# Side-chain swaps in a minibinder against a Tsi6 domain-containing protein

## The covered surface

The binder covers a mostly helical surface of a Tsi6 domain-containing protein from Bacteroidota. Aromatic rings and small residues make up much of this surface, with acidic and basic side chains lying among them.

Target sequence: MNYKEVNTKKEYNNLLNELSIESKILAVKYPEISIYKSIYNQIGDIQSMIHNNIKLSENDIYKKYSIGAIAVKNFDCEKDIFGRKLQDLFGALFEYWNMPES

Starting binder, 80 residues long: MRSEIMELLLGAWYYIWESDESPGSSPEYRREMLEKALSLLEEAAREARREGPSARRYRRRIRTLYRIAVEKLDELERES

Predicted starting complex, target first:
Amino acid sequence: MNYKEVNTKKEYNNLLNELSIESKILAVKYPEISIYKSIYNQIGDIQSMIHNNIKLSENDIYKKYSIGAIAVKNFDCEKDIFGRKLQDLFGALFEYWNMPES
Amino acid sequence: MRSEIMELLLGAWYYIWESDESPGSSPEYRREMLEKALSLLEEAAREARREGPSARRYRRRIRTLYRIAVEKLDELERES
């Protein structure tokens, strides 16, 4: 798998947009699997947080977002690129405001 | 291969989340989940020390999750 971890704010926002589309498709296709809608909603919340310049502490990030836990519980991230993207999205959130723009 | 520290942090977060998200679970189960989280965080701390300055960004996350897990254990002990 040729997934490249994000290192800039531009790359992070591109990953957000990509996962928003992917999670929405999955939530529509599998409405009985609640984690896809949860992922979709949390991605939208992260996008809103970034748009409004809300800089959460690390403690507040862990309290507000379960994407990291969802990723490790529900996906084989060695083989599932969607799971790997979710792990990277969550991990990189802690560094977002310190990342270069591009 | 993904960083061992990141995998340990995500696993610890999973156990902390599990301790909260199991309504009707026993206090013993919740304690077990939190103790598993602390064990993973202690291992992450050892790995971060071994890696030195390159693991600096993980040390703050390790401390944050450790504080959360300890706080939740204290709450469980006050309830019993």
């Amino acid at each position: 798998m040729n997934y490249k971890e994000v290192n800039t704010k531009k790359e992070y926002n591109n990953l957000l947009n990509e996962l928003s589309i992917e999670s929405k498709i999955l939530a529509v296709k599998y409405p009985e699997i609640s984690i896809y809608k949860s992922i979709y909603n949390q991605i939208g919340d992260i996008q809103s947080m970034i748009h409004n310049n809300i800089k959460l502490s690390e403690n507040d990030i862990y309290k507000k977002y379960s994407i990291g836990a969802i990723a490790v519980k529900n996906f084989d991230c060695e083989k599932d690129i969607f799971g790997r993207k979710l792990q990277d999205l969550f991990g990189a959130l802690f560094e977002y405001w310190n990342m270069p723009e591009s | 291969m993904r960083s061992e520290i990141m995998e340990l942090l995500l696993g610890a977060w999973y156990y902390i989340w599990e301790s909260d998200e199991s309504p009707g679970s026993s206090p013993e189960y919740r304690r077990e989940m939190l103790e598993k989280a602390l064990s993973l965080l202690e291992e992450a701390a050892r790995e971060a020390r071994r890696e030195g300055p390159s693991a600096r960004r993980y040390r703050r996350r390790i401390r944050t999750l450790y504080r959360i897990a300890v706080e939740k254990l204290d709450e469980l002990e006050r309830e019993s």

All structures and binding effects described here are computed, and none has been measured.

In the starting model, binder helix 1 lays Leu10, Trp13, Tyr14 and Trp17 across a patch that includes target Tyr62, Gly68, Ala69, Val72 and Phe90. Binder helix 3 meets target Glu58, Asn59, Tyr62, Phe94 and Glu95, while binder Arg2 reaches from the N-terminal loop to target Gln87. Each design applies one or two swaps to the template, meaning the best binder so far. Swaps always refer to binder residues.

## Helix 3 and the acidic side of the site

Design 1 combines Arg61→Gln and Thr64→Ser. Binder Arg61 forms a salt bridge with target Glu95, rests on Phe94 and hydrogen-bonds to the Gly91 backbone. Binder Thr64 hydrogen-bonds to target Glu58 and touches Asn59 and Tyr62. The variant's affinity is estimated to be far lower than the template's, and no reliable bound arrangement emerges. Glutamine gives up charge and reach, and serine a methyl group, so either loss could be responsible.

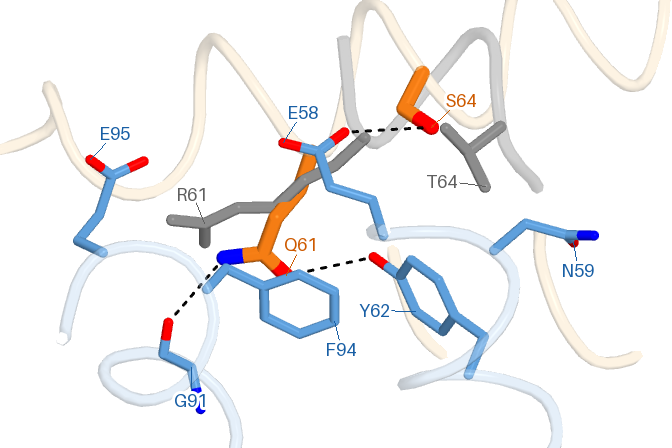
Arg61→Gln and Thr64→Ser near target Glu58, Tyr62, Phe94 and Glu95, with old side chains in gray, new ones in orange and target residues in blue. Dashes in these pictures mark polar contacts in a single prediction; the text counts only contacts that most of the models share.

Design 2 pairs Arg61→Tyr, at the same arginine, with Ile68→Leu, where the isoleucine leans on target Asn59. Together they may render the binder much less potent at binding the target. The model cannot place this variant with confidence. Loss of the arginine's charge is a plausible cause, although the swaps are not separated.

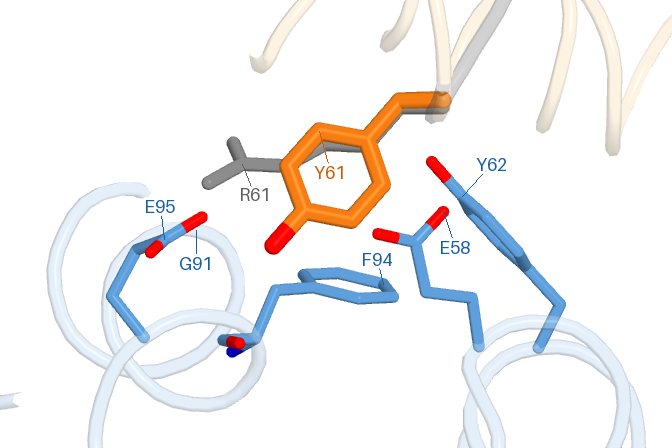
Arg61→Tyr, overlaid on the template's pose, near target Glu58, Tyr62, Phe94 and Glu95.

In design 3, the binder is altered by Tyr14→Val and Arg60→Tyr. The tyrosine, on helix 1, lies against target Val72 and Lys73, and the arginine, on helix 3, forms a salt bridge with target Glu58. The predicted grip is loosened, though less severely than in the preceding designs. The binding geometry is uncertain, but valine may be too short to cover its patch, and tyrosine cannot replace an ion pair.

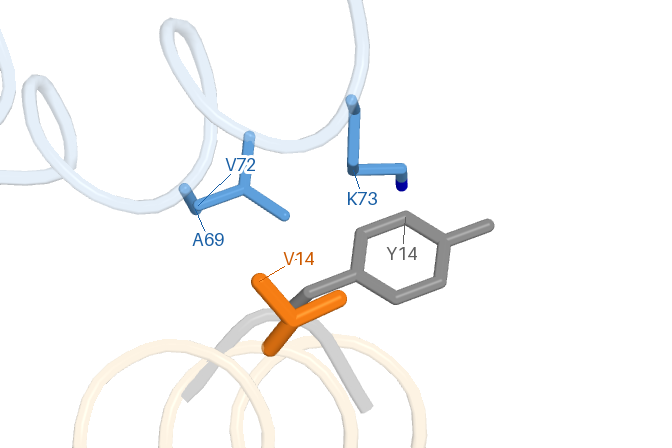
Tyr14→Val beside target Ala69, Val72 and Lys73.

Design 4 repeats Arg61→Gln alongside Arg57→Asn, which replaces a helix 3 residue that only grazes target Glu95. When both are applied, modelled contact with the target should weaken greatly. No dependable pose is found. The swaps remove positive charge near an acidic residue, and the recurring loss of binder Arg61 casts suspicion on that position.

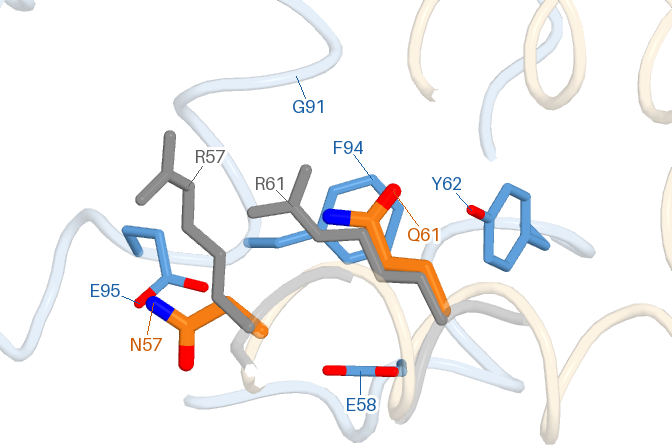
Arg61→Gln and Arg57→Asn, overlaid on the template's pose, near target Glu58, Phe94 and Glu95.

## The N-terminus and the far end of helix 3

Design 5 makes the swap Met1→His, at a loop residue with no lasting target contact. Its affinity is estimated to fall far below that of the template, which is still the starting binder. The variant has no well-defined placement, and the contacts do not explain the drop.

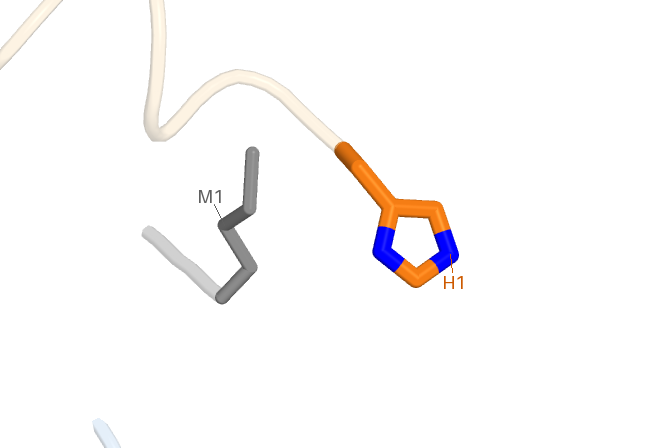
Met1→His, overlaid on the template's pose, with no target residue near enough to be drawn.

Design 6 introduces Ile68→Met on helix 3, where isoleucine rests against target Asn59. The prediction is that this may render the binder more potent at binding, and the design becomes the template. Binder Met68 merely brushes target Asn59 and Tyr62, but contacts shift elsewhere. Binder Arg2 gains a salt bridge to target Asp88 and a backbone hydrogen bond to Glu5, and binder Arg57 settles against target Glu95. Meanwhile, binder Leu10 leaves target Val72 and Phe90, and binder Trp13 leaves target Gly68. The flexible, unbranched methionine may let the whole binder sit differently.

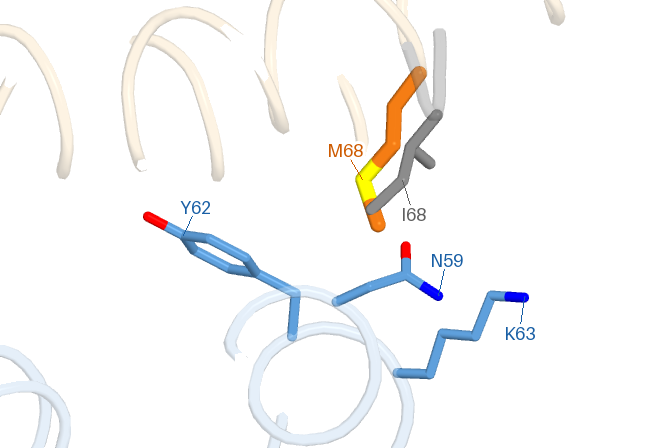
Ile68→Met beside target Asn59, Tyr62 and Lys63.

## Charge pairs on helices 1 and 3

In design 7, the Met68 template is altered by Glu7→Lys, at a helix 1 glutamate paired with target Arg84. Its grip is expected to be greatly loosened. No trustworthy complex results, probably because the swap turns an attraction into a repulsion between positive charges.

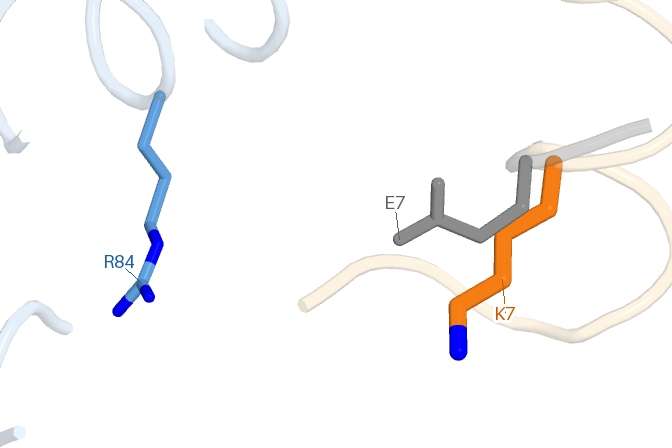
Glu7→Lys beside target Arg84.

Design 8 carries Arg61→Tyr alone. In this template the arginine engages target Glu58 as well as Gly91, Phe94 and Glu95. When the swap is applied, computed binding should weaken sharply. The pose is again unresolved, and this time the loss can be assigned to binder position 61. An aromatic ring apparently cannot stand in for a long, positively charged side chain between the target's glutamates.

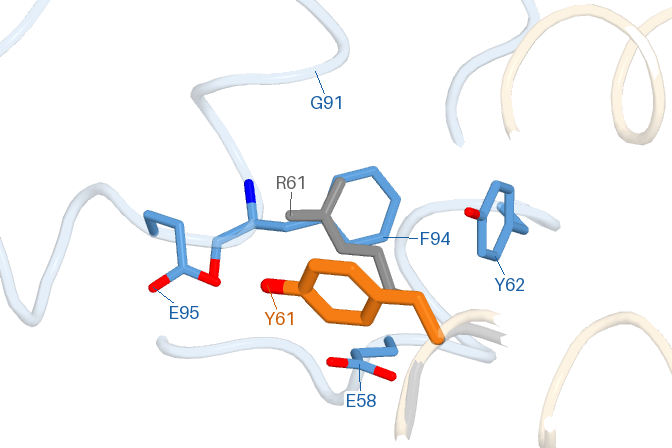
Arg61→Tyr, overlaid on the template's pose, among target Glu58, Gly91, Phe94 and Glu95.

## Helix 1 and its neighbors

Design 9 applies Tyr14→Arg to the ring that covers target Val72 and Lys73. This variant's affinity is estimated to be much lower than the template's. The arginine keeps both neighbors and also reaches target Ala69, so a wider spread of contacts is no guarantee of improvement. A positive charge beside target Lys73, or the missing flat ring, may account for the penalty.

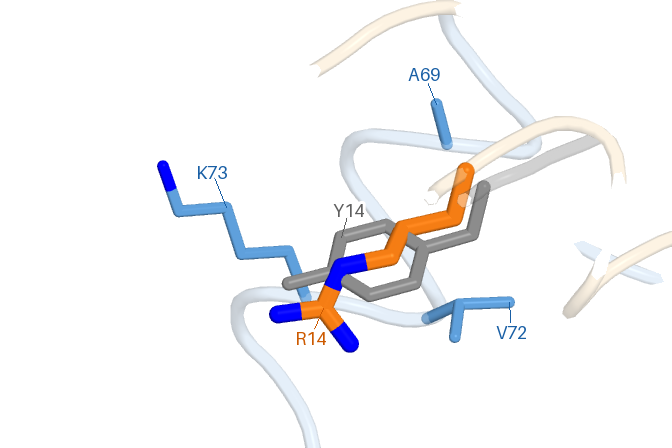
Tyr14→Arg beside target Ala69, Val72 and Lys73.

Design 10 contains Leu10→Phe, at a helix 1 leucine that now rests on target Gln87. The swap may leave the binder far less potent in predicted binding. Phenylalanine adds target Gly68 and Val72, and binder Thr64 gains contact with target Glu58. However, binder Arg2 loses hydrogen bonds to target Glu5 and Arg84, and binder Met6 parts from target Gly91. The bulkier ring may lever the N-terminal region out of position.

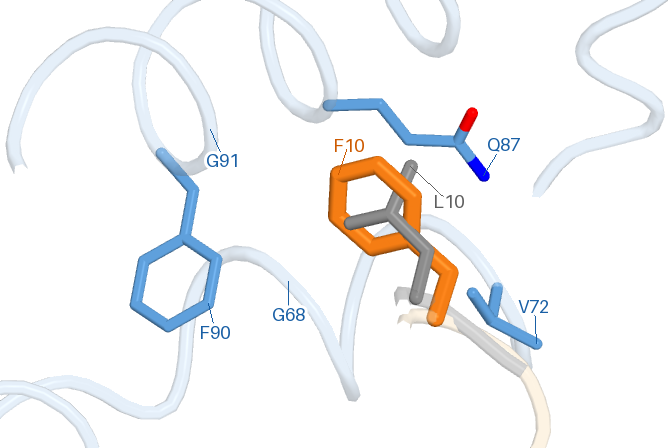
Leu10→Phe among target Gly68, Val72, Gln87 and Phe90.

In design 11, the binder is altered by Arg2→Met. This loop arginine forms a salt bridge with target Asp88 and hydrogen-bonds to Glu5, Gln87 and the Arg84 backbone, despite the like charge of that last residue. The modelled grip is loosened drastically, and the binder finds no convincing position. Methionine retains much of the length but lacks the charged, hydrogen-bonding tip, which is probably what matters here.

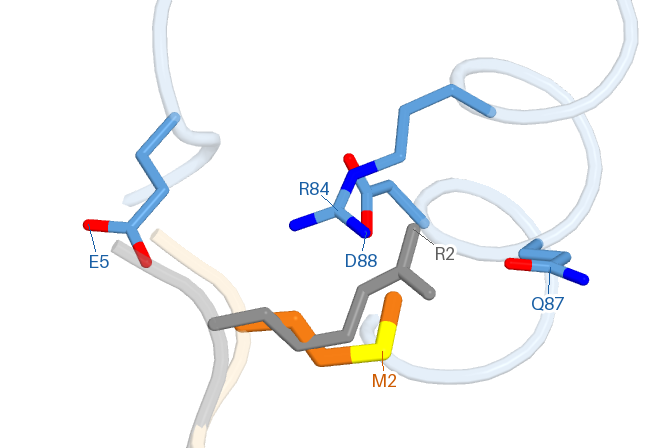
Arg2→Met, overlaid on the template's pose, near target Glu5, Arg84, Gln87 and Asp88.

Design 12 makes the swap Trp13→Phe on helix 1, where the indole lies against target Tyr62 and Phe90. When it is applied, predicted contact with the target should strengthen, and the design becomes the template. Phenylalanine keeps both aromatic partners and adds target Ser66, Gly68 and Ala69. Binder Trp17 also reaches target Ile70, while binder Arg2 gives up its backbone hydrogen bond to target Glu5. A smaller side chain may allow the helix to settle against the target's small residues.

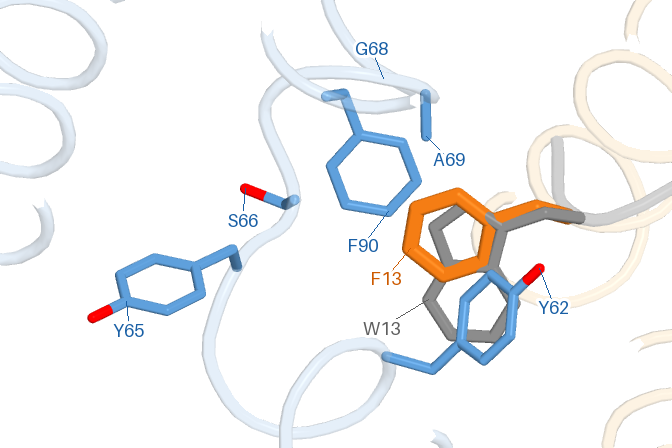
Trp13→Phe among target Tyr62, Ser66, Gly68, Ala69 and Phe90.

Design 13 combines Phe13→Asp, replacing the ring just described, with Thr64→Ile on helix 3, where the threonine touches target Asn59. The variant's affinity is estimated to be higher than the template's, and both swaps are carried forward. Binder Asp13 retains only target Tyr62 and Phe90, while binder Ile64 lies against target Glu58 and Asn59. Binder Trp17 trades target Ile70 and Lys73 for Lys63 and Tyr65, and binder Arg60 exchanges packing against target Glu58 for a salt bridge. Isoleucine's larger nonpolar surface may help, as may a further reduction in bulk at position 13. Aspartate is an unusual partner for aromatic rings, however, and neither swap can be credited alone.

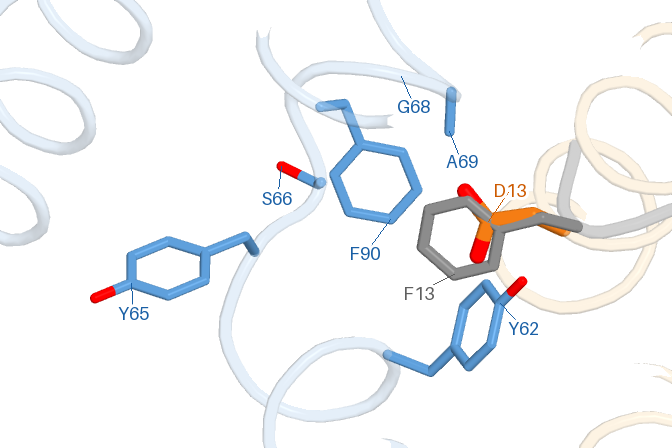
Phe13→Asp among target Tyr62, Tyr65, Ser66, Ala69 and Phe90.

Design 14 joins Arg2→Lys to Tyr14→Trp. The arginine engages target Arg84, Gln87 and Asp88, and the tyrosine covers target Ala69, Val72 and Lys73. By prediction, the pair may render the binder much less potent at binding. Tryptophan keeps the tyrosine's partners. Lysine still hydrogen-bonds to target Gln87 but loses the Asp88 salt bridge and the bond to the Arg84 backbone, while remaining near that residue's positive charge. This points toward the lysine, without excluding a cost from the larger ring.

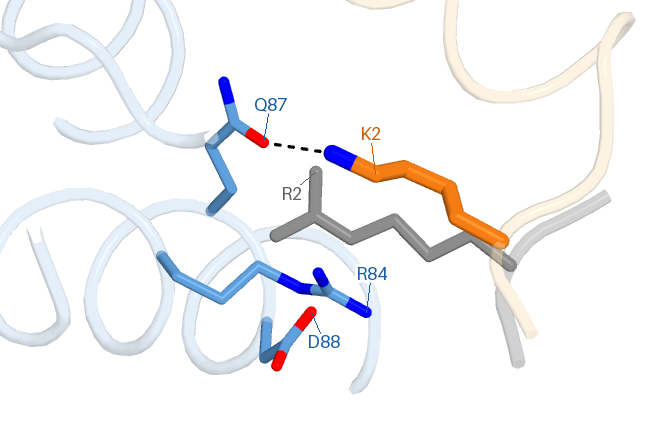
Arg2→Lys beside target Arg84, Gln87 and Asp88.

## The periphery and helix 2

In design 15, the binder is altered by Met1→His and Glu51→Val. The methionine now skims target Glu5, and the helix 2 glutamate has no consistent target partner. The computed grip is kept about as it was, and the template is retained. Binder His1 makes a backbone hydrogen bond to target Glu5, and binder Val51 stays out of the interface. The contrast with design 5 suggests that the histidine's effect depends on the rest of the sequence.

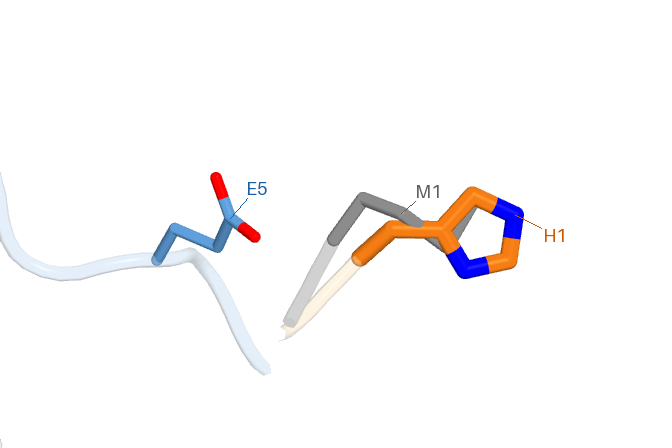
Met1→His beside target Glu5.

Design 16 carries Arg31→Ile, at another helix 2 position without sustained target contact. When it is applied, modelled binding should persist essentially unchanged, and the swap is not adopted. Isoleucine does not engage the target either, which likely explains the neutral result.

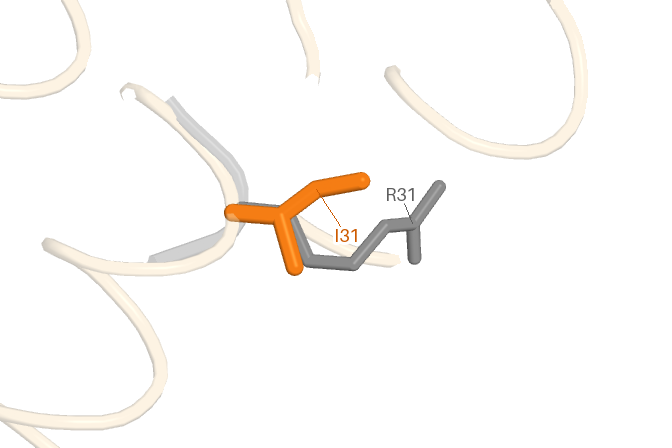
Arg31→Ile, with no target residue near enough to be drawn.

## Helix 3 against target Tyr62

Design 17 introduces Leu65→Trp, where the leucine sits against target Tyr62. Its affinity is estimated to be far lower than the template's. No secure pose is obtained, perhaps because the indole is too large for the space between helix 3 and the target's aromatic residues.

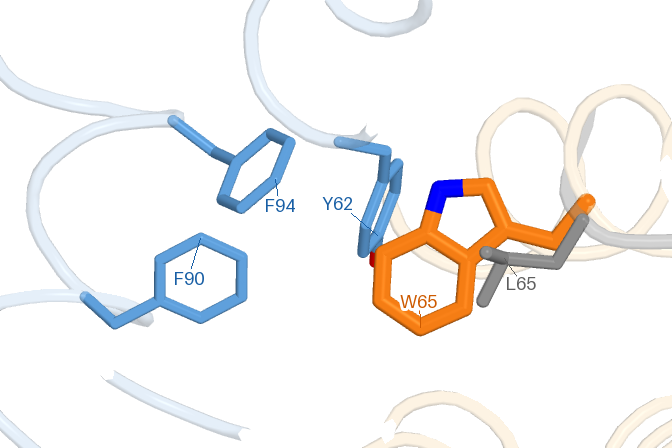
Leu65→Trp, overlaid on the template's pose, near target Tyr62, Phe90 and Phe94.

## The interface as a whole

Design 13 is the best overall, with predicted binding far better than that of the starting binder. Its net changes are Trp13→Asp (by way of phenylalanine), Thr64→Ile and Ile68→Met.

Final binder sequence: MRSEIMELLLGADYYIWESDESPGSSPEYRREMLEKALSLLEEAAREARREGPSARRYRRRIRILYRMAVEKLDELERES

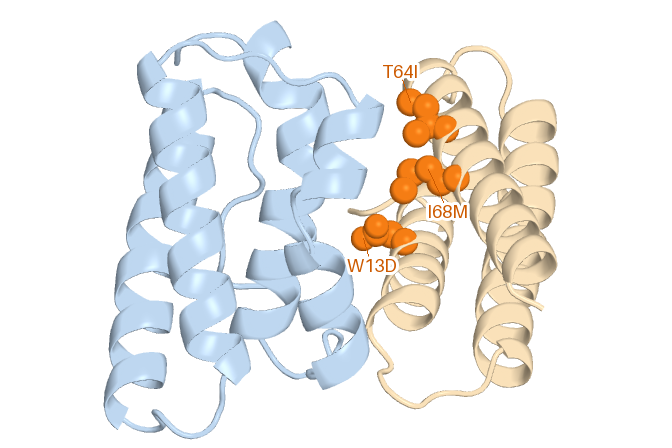
The final complex, with the target in pale blue, the binder in pale orange and the side chains that differ from the start as orange spheres.

The predictions favor arginine at binder positions 2 and 61, where single swaps are very costly. In the final model, the first engages target Arg84, Gln87 and Asp88, and the second lies against target Glu58 and Phe94 and hydrogen-bonds to Tyr62. Complementary charge also appears useful at binder Glu7, opposite target Arg84. Binder Glu18 and Arg60 pair with target Lys73 and Glu58, respectively, though neither is tested alone.

For packing, the predictions favor a binder with leucine at positions 10 and 65, tyrosine at 14 and flexible methionine at 68. Binder Trp17 makes broad contact but is never varied. Position 13 does better with a side chain smaller than tryptophan, although aspartate there is supported only together with isoleucine at 64. The helix 2 positions sampled appear to offer little. The predictions argue against removing either anchoring arginine, placing positive charge at binder position 7 or 14, and enlarging either interface leucine into an aromatic residue.